# A helical minibinder against a copper amine oxidase N-terminal domain-containing protein

A leucine in a target loop, contacted by side chains from two binder helices, was the most distinctive residue of this site. Beside the loop lay a set of strands bearing aliphatic, aromatic and charged side chains. The target was a copper amine oxidase N-terminal domain-containing protein from Bacillales. All structures here were computer models, and all binding outcomes were predicted from them rather than measured.

Target sequence: MWLILSLALFFSPAVATTAEQVEIFDSDQQKVVATFDNTDALQAEAQQLLKSVSGRVLELNPSLDHVLIVKIPLTPPKKLVVPSAGIHFDIAEMFVIMPKQGSRPPWLILHTKQYETVVVEFSGSVKKLREQVHLP

Starting binder: SLEALIARREELVKRLSSEEATISLLELHAYFLYIKYLQSKSAAAPSGSSEASASSAEIEEWKEKVEAHLDRLEARAEAEEQ

Predicted complex (target, then binder):
């Protein structure tokens, strides 16, 4: 029993240790370019974005080129229910995909506690998130 | 390789068009992003470290999930084309 839990801690980014940080990944540079403490303010903002989820992304090939991605672990995980889209999951991490150019608004990739991936649209603004992670 | 897996998805995009297939193909697109993210972290870790080894193992696990998913979608595409 305890060995399985210990193994899950190694392979589960959703299970907190002391270092669950917010990270910014730049797809052009192919690397993490900034790291921040996962403060209560960032958690609150992530929850606001989750509350604004409006449905699934149905674009076949949303671009992952020229994006900044803000990874926000959710501690504790948050329930997301959008019945019209068949969404009923416990979300452990969110990735806010911010195109650097063009008119495509930001969108979300979500990971569940069960390591499933859910890709969604949201209506909330990323302005406060950008301010908190020092993005223009 | 990841490029080969991406190419397989690109071919399926041309062959499948249902809403169910679109959701599955989009999930694969997101898996590729996550694998690239893990590769970035693995490259930043010291060679031979436990962090690098754990990231490499997770990358291979996710690639296996992608391959299984691609196999199922390819079989569906072949069945629909008959």
């Amino acid at each position: 029993m305890w060995l399985i839990l210990s193994l899950a801690l190694f392979f589960s980014p959703a299970v907190a240790t002391t270092a669950e940080q917010v990270e910014i990944f730049d797809s052009d540079q192919q690397k993490v370019v900034a790291t921040f403490d996962n403060t209560d303010a960032l958690q609150a903002e992530a929850q606001q974005l989750l509350k604004s989820v409006s449905g699934r992304v149905l674009e076949l090939n949303p671009s992952l080129d020229h994006v900044l991605i803000v990874k926000i672990p959710l501690t504790p995980p948050k329930k997301l229910v959008v019945p019209s889209a068949g969404i009923h999951f416990d979300i452990a991490e969110m990735f806010v995909i911010m195109p650097k150019q063009g008119s495509r608004p930001p969108w979300l990739i979500l990971h569940t506690k069960q390591y499933e991936t859910v890709v969604v649209e949201f209506s909330g603004s990323v302005k406060k998130l950008r301010e908190q992670v020092h993005l223009p | 390789s990841l490029e080969a897996l991406i190419a397989r998805r690109e071919e399926l995009v041309k062959r499948l068009s249902s809403e169910e297939a679109t959701i599955s193909l989009l999930e694969l697109h997101a898996y590729f992003l996550y694998i690239k993210y893990l590769q970035s972290k693995s490259a930043a870790a010291p060679s031979g470290s436990s962090e690098a080894s754990a990231s490499s193992a997770e990358i291979e696990e996710w690639k296996e999930k992608v391959e299984a998913h691609l196999d199922r979608l390819e079989a569906r595409a072949e069945a629909e084309e008959q």

The 82-residue binder laid helix 2 across both loop and strands, while helix 1 met the loop and helix 3 touched target Tyr115. Each mutant was made from, and compared with, the current lead, which at first was the starting binder.

## The loop and the central strands

Arg9Gln, in binder helix 1, scored below the current lead. The arginine had hydrogen-bonded to target Asn61 and to the backbone of Leu60, the loop leucine. The mutant could not be placed reliably on the target, but the shorter, uncharged glutamine was probably less able to make those bonds.

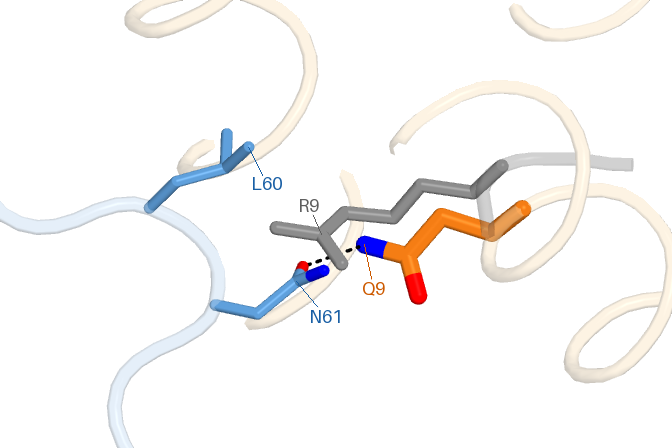
Arg9Gln beside target Leu60 and Asn61, with the old side chain in gray, the new one in orange and target residues in blue. In every panel, a dashed line is a polar contact in that particular model; only those that persist from model to model count as bonds in the text.

Ala30Leu, in helix 2, reduced predicted binding. The alanine's methyl group had rested against Ile109 on a target strand. No dependable complex emerged with leucine, which may have been too bulky for the space.

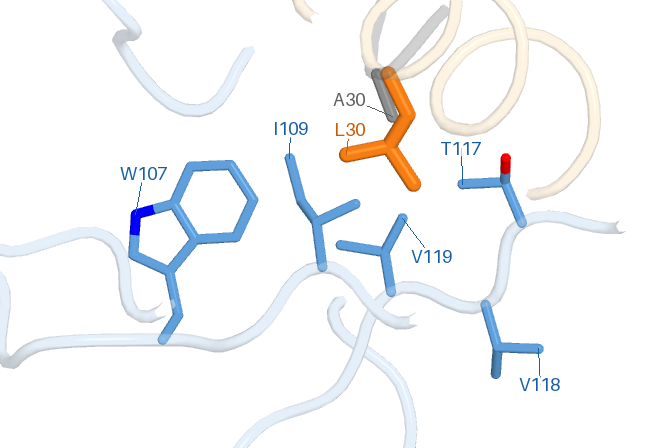
Ala30Leu laid onto the earlier design's pose, near target Trp107, Ile109, Thr117 and Val119.

Together, Leu26Met, His29Asn and Tyr37Ser were predicted to be highly damaging. Binder Leu26 had contacted target Val57, Pro62 and Val119, and binder His29 had met Pro62 and Leu64. Further along helix 2, Tyr37 had lain against target Phe25 and hydrogen-bonded to Glu23 and Lys71. The mutant's binding mode was uncertain, and the loss could not be assigned to one change.

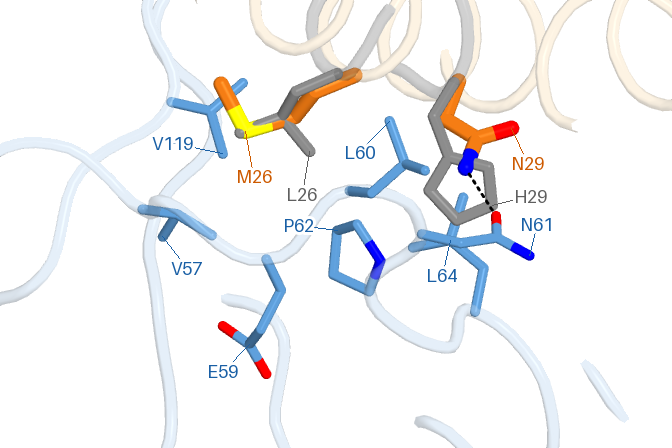
Leu26Met and His29Asn with target Val57, Leu60, Pro62, Leu64 and Val119.

With Arg9Met, Glu27Lys and Leu33Ser, predicted affinity fell steeply. Methionine could not replace the arginine's hydrogen bonds, lysine reversed a charge near target Arg56, and serine removed a hydrophobic side chain from target Leu64 and Ile69. Any of these could have contributed, and there was no trustworthy pose to distinguish them.

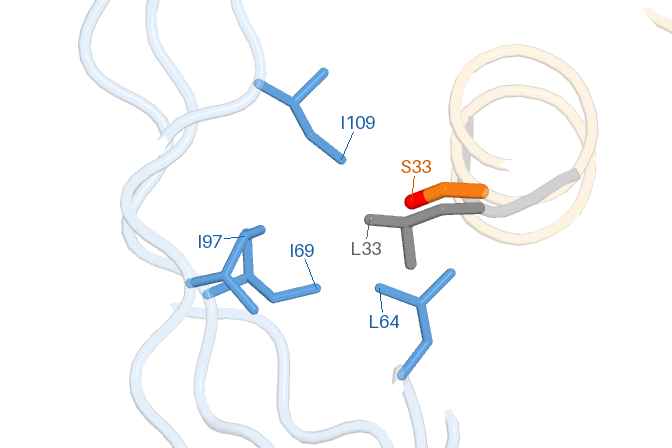
Leu33Ser superimposed on the earlier design's pose, among target Leu64, Ile69, Ile97 and Ile109.

## Around target Pro62, Glu23 and Lys71

His29Ser was predicted to be neutral and was not kept. The histidine had hydrogen-bonded to the backbone of target Pro62 and leaned on Pro62 and Leu64, whereas serine only grazed Leu60. Those histidine contacts apparently added little net benefit.

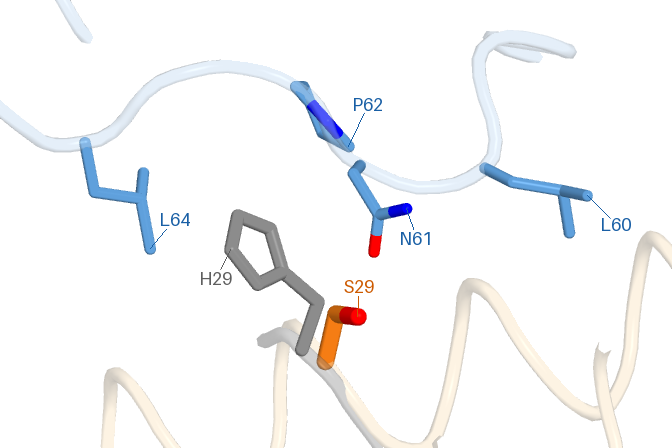
His29Ser next to target Leu60, Asn61, Pro62 and Leu64.

Lys41Arg left predicted binding essentially unchanged, and the lysine stayed. Both side chains formed a salt bridge with target Glu23 while lying close to the positive charge of target Lys71, so the balance of attraction and repulsion was probably similar.

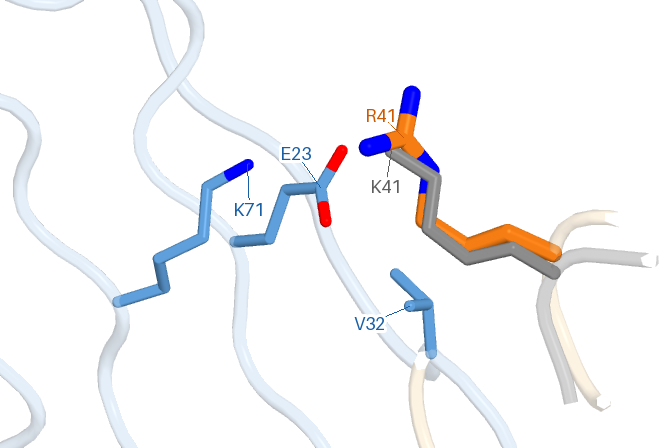
Lys41Arg with target Glu23, Val32 and Lys71.

The mutant carrying Val13Ile, Glu19Leu and Tyr37Phe scored below the current lead. Binder Val13 had touched target Leu60, and binder Glu19 had brushed Leu58. Phenylalanine lacked the hydroxyl that had linked Tyr37 to target Glu23 and Lys71. That was a plausible cost, but the change was not tested alone and the new contacts were unresolved.

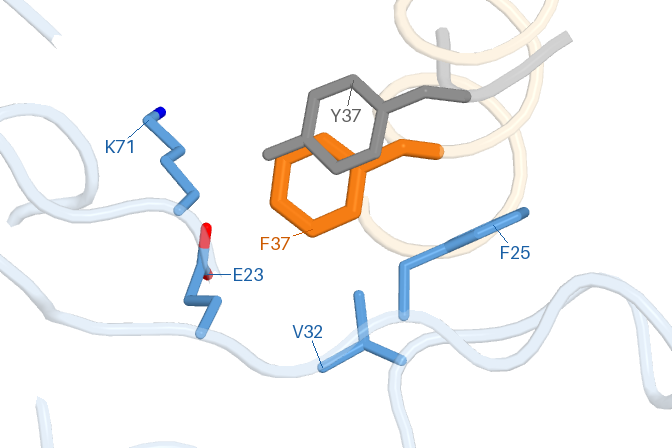
Tyr37Phe near target Glu23, Phe25, Val32 and Lys71.

## Around target Leu60 and Ile109

Arg9Leu, Glu10Gln and Leu25Phe were jointly predicted to be deleterious. Leucine could not donate the arginine's hydrogen bonds to the loop, and phenylalanine added bulk where binder Leu25 had met target Leu60. Binder Glu10 had made no lasting target contact. The other two changes were therefore likelier causes, although the complex was poorly defined.

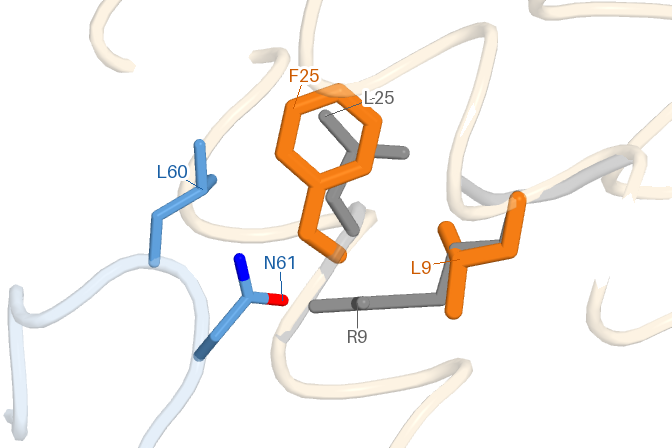
Arg9Leu and Leu25Phe laid onto the earlier design's pose beside target Leu60 and Asn61.

Predicted affinity fell with Arg9Thr alone. No clear bound arrangement emerged, but threonine was presumably too short to reach target Leu60 and Asn61 as arginine had. As with glutamine, polarity alone seemed insufficient.

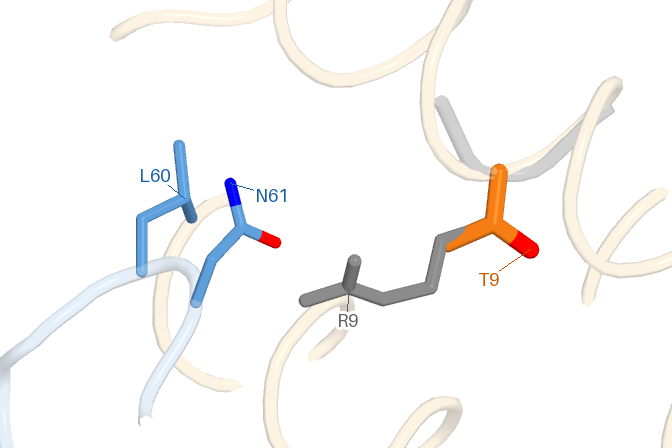
Arg9Thr overlaid on the earlier design's pose with target Leu60 and Asn61.

Ala30Arg scored far below the current lead. It put a long, charged side chain where a methyl group had faced target Ile109, and the binder's placement became uncertain. Taken with the leucine mutant, this suggested a tight space in which burying a charge added to the cost of crowding.

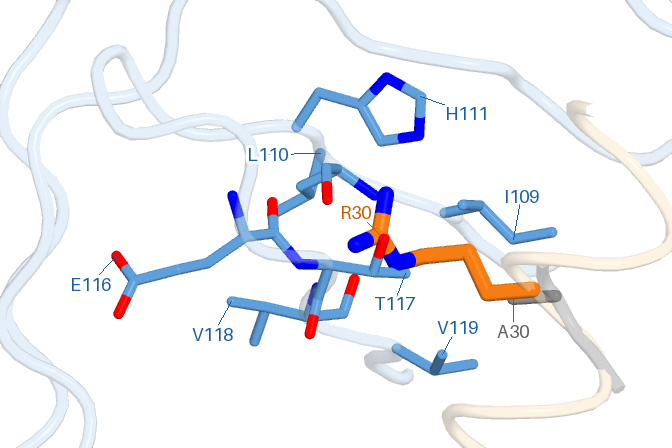
Ala30Arg set onto the earlier design's pose near target Ile109, His111, Thr117 and Val119.

## The hydrophobic surface from loop to strands

Leu26Val greatly improved predicted binding, and this mutant became the current lead. Valine kept the contacts with target Val57 and Val119 and touched Leu60 in place of Pro62. Nearby, binder Glu27 gained a salt bridge with target Arg56 and a contact with Thr117, while binder His29 reached target Asn61. The shorter hydrophobic side chain may have let helix 2 settle more snugly.

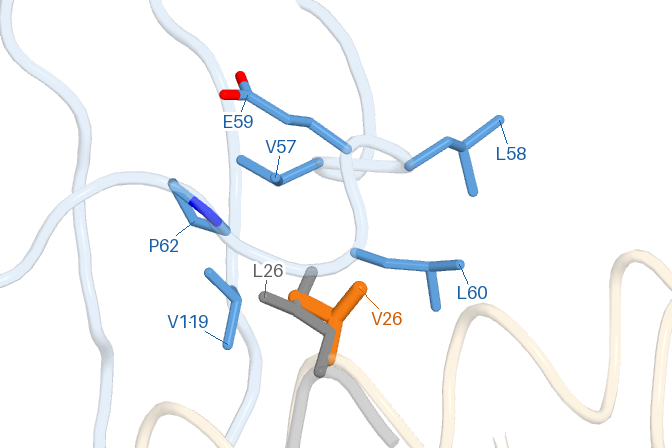
Leu26Val among target Val57, Leu58, Leu60, Pro62 and Val119.

Leu33Trp was predicted to be advantageous and joined Val26 in the current lead. The indole retained leucine's contacts with target Leu64 and Ile69 and extended to Phe95 and Ile109, probably filling hydrophobic space that leucine had left open. Binder Tyr31 gained hydrogen bonds to the backbone of target Tyr115 and Thr117, and binder Tyr34 bonded to Glu93. In exchange, binder Tyr37 lost its bond to target Lys71, and binder Ser40 lost contact with Phe25.

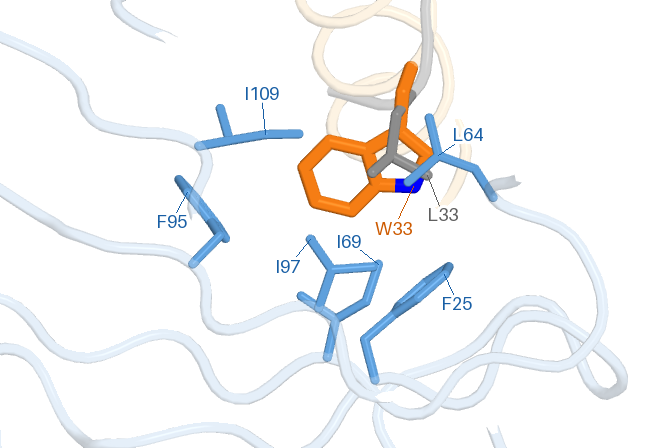
Leu33Trp with target Phe25, Leu64, Ile69, Phe95 and Ile109.

## Along the loop from Val57 to Pro62

Arg9Ile sharply reduced predicted binding. Isoleucine made no consistent target contact, so the bonds to Leu60 and Asn61 disappeared. Binder Val26 also lost a contact with target Leu58, and binder His29 parted from Pro62. Because His29 had seemed dispensable earlier, this was more likely a sign of a loosened hold on the loop than the cause of the drop.

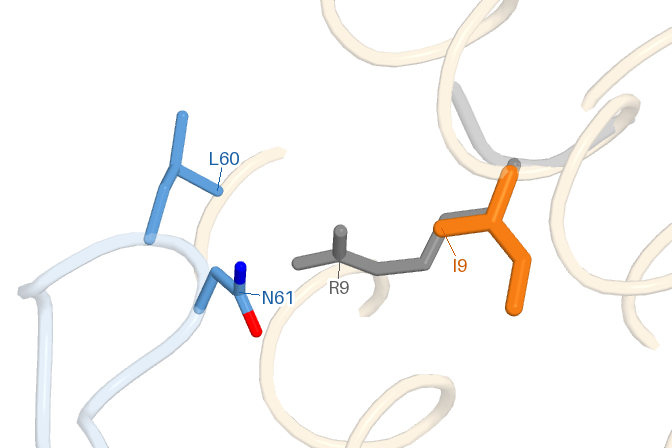
Arg9Ile beside target Leu60 and Asn61.

The combination of Val26Phe, Tyr34Ser and Glu61Phe was predicted to be strongly deleterious. Valine had fitted among target Val57, Leu58, Leu60 and Val119, where a ring may have been too large. Serine removed a tyrosine that had covered target Phe95 and His111 and bonded to Glu93. Glu61, in binder helix 3, had contacted target Tyr115. The mutant had no reliable pose, and the effects could not be separated.

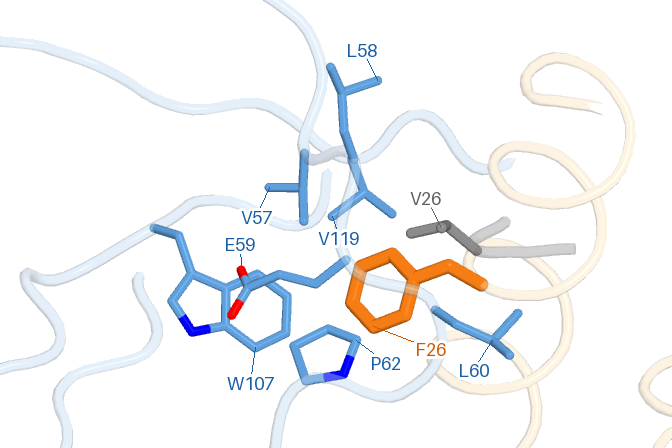
Val26Phe near target Val57, Leu58, Leu60, Trp107 and Val119.

Thr22Phe, Ile23Gln and Tyr34Trp were predicted to be tolerated, scoring about level with the current lead, and were not carried forward. Phenylalanine added target Glu59 to threonine's contacts with Leu58 and Leu60, while glutamine kept target Arg56 but lost Leu58. Tryptophan still covered target Phe95 and His111, without the bond to Glu93. Among other shifts, binder Val26 traded target Val57 and Leu58 for Pro62. Gains and losses may have cancelled.

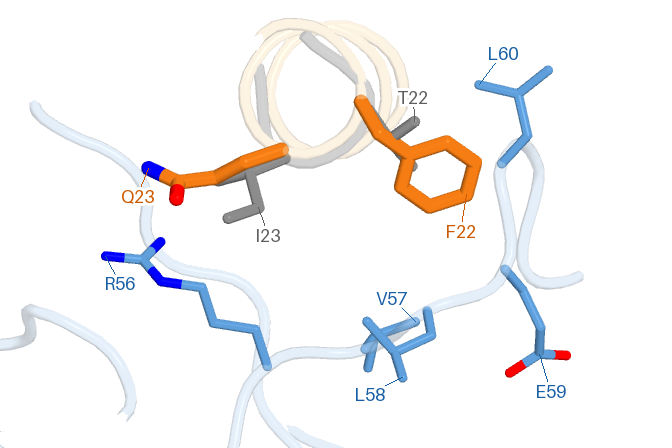
Thr22Phe and Ile23Gln along target Arg56, Val57, Leu58, Glu59 and Leu60.

## The strand bearing Tyr115 and Thr117

With Tyr31Asp, Ser42Leu and Glu58Arg, predicted affinity rose, and all three changes were kept. Aspartate hydrogen-bonded to target Thr117 and stayed in contact with it, replacing tyrosine's bonds to the strand backbone. Binder position 42 had no persistent target contact before or after, and binder Arg58 only skimmed target Glu93 and Tyr115.

Elsewhere, binder Lys65 gained a hydrogen bond to target Thr117, and binder Val13 regained contact with Leu60. Binder Val26 lost its contact with target Leu58, Glu27 its salt bridge with target Arg56, and Tyr34 its bond to target Glu93. These mixed shifts did not clearly explain the gain, and no single change could be credited.

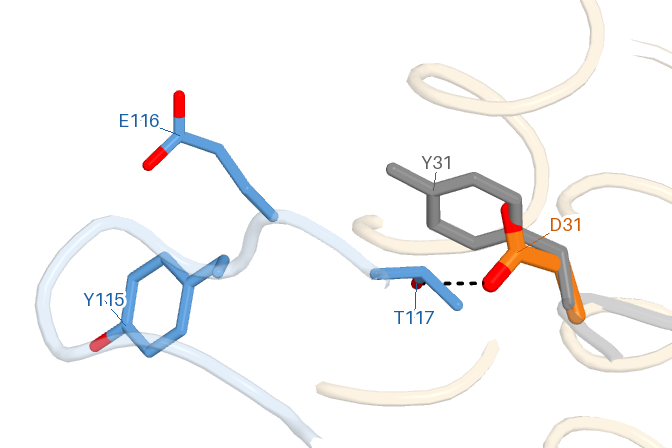
Tyr31Asp beside target Tyr115, Glu116 and Thr117.

## The interface as a whole

The best design carried Leu26Val, Tyr31Asp, Leu33Trp, Ser42Leu and Glu58Arg. It scored far above the starting binder, and its interface was modeled with confidence.

Final binder: SLEALIARREELVKRLSSEEATISLVELHADFWYIKYLQSKLAAAPSGSSEASASSARIEEWKEKVEAHLDRLEARAEAEEQ

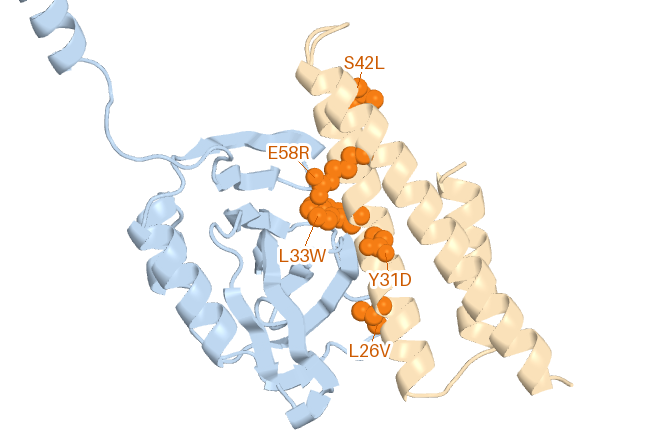
The final complex, with the target in pale blue, the binder in pale orange and side chains that differ from the start as orange spheres.

At the target loop, the predictions favored arginine at binder position 9 to bond with the Leu60 backbone and Asn61. Along helix 2, they favored hydrophobic side chains sized to the local space: a compact valine at 26, a small alanine at 30 against target Ile109, and a broad tryptophan at 33 reaching target Phe95.

Less direct evidence, from combined changes, supported an aromatic ring at binder position 34, tyrosine at 37 facing target Glu23 and Lys71, and Asp31 together with Leu42 and Arg58. Position 29 accepted serine, and position 41 accepted either lysine or arginine. The changes to avoid, as predicted, were replacing Arg9, putting bulk or charge at 30 and, more tentatively, enlarging 26 or cutting 33, 34 or 37 down to serine.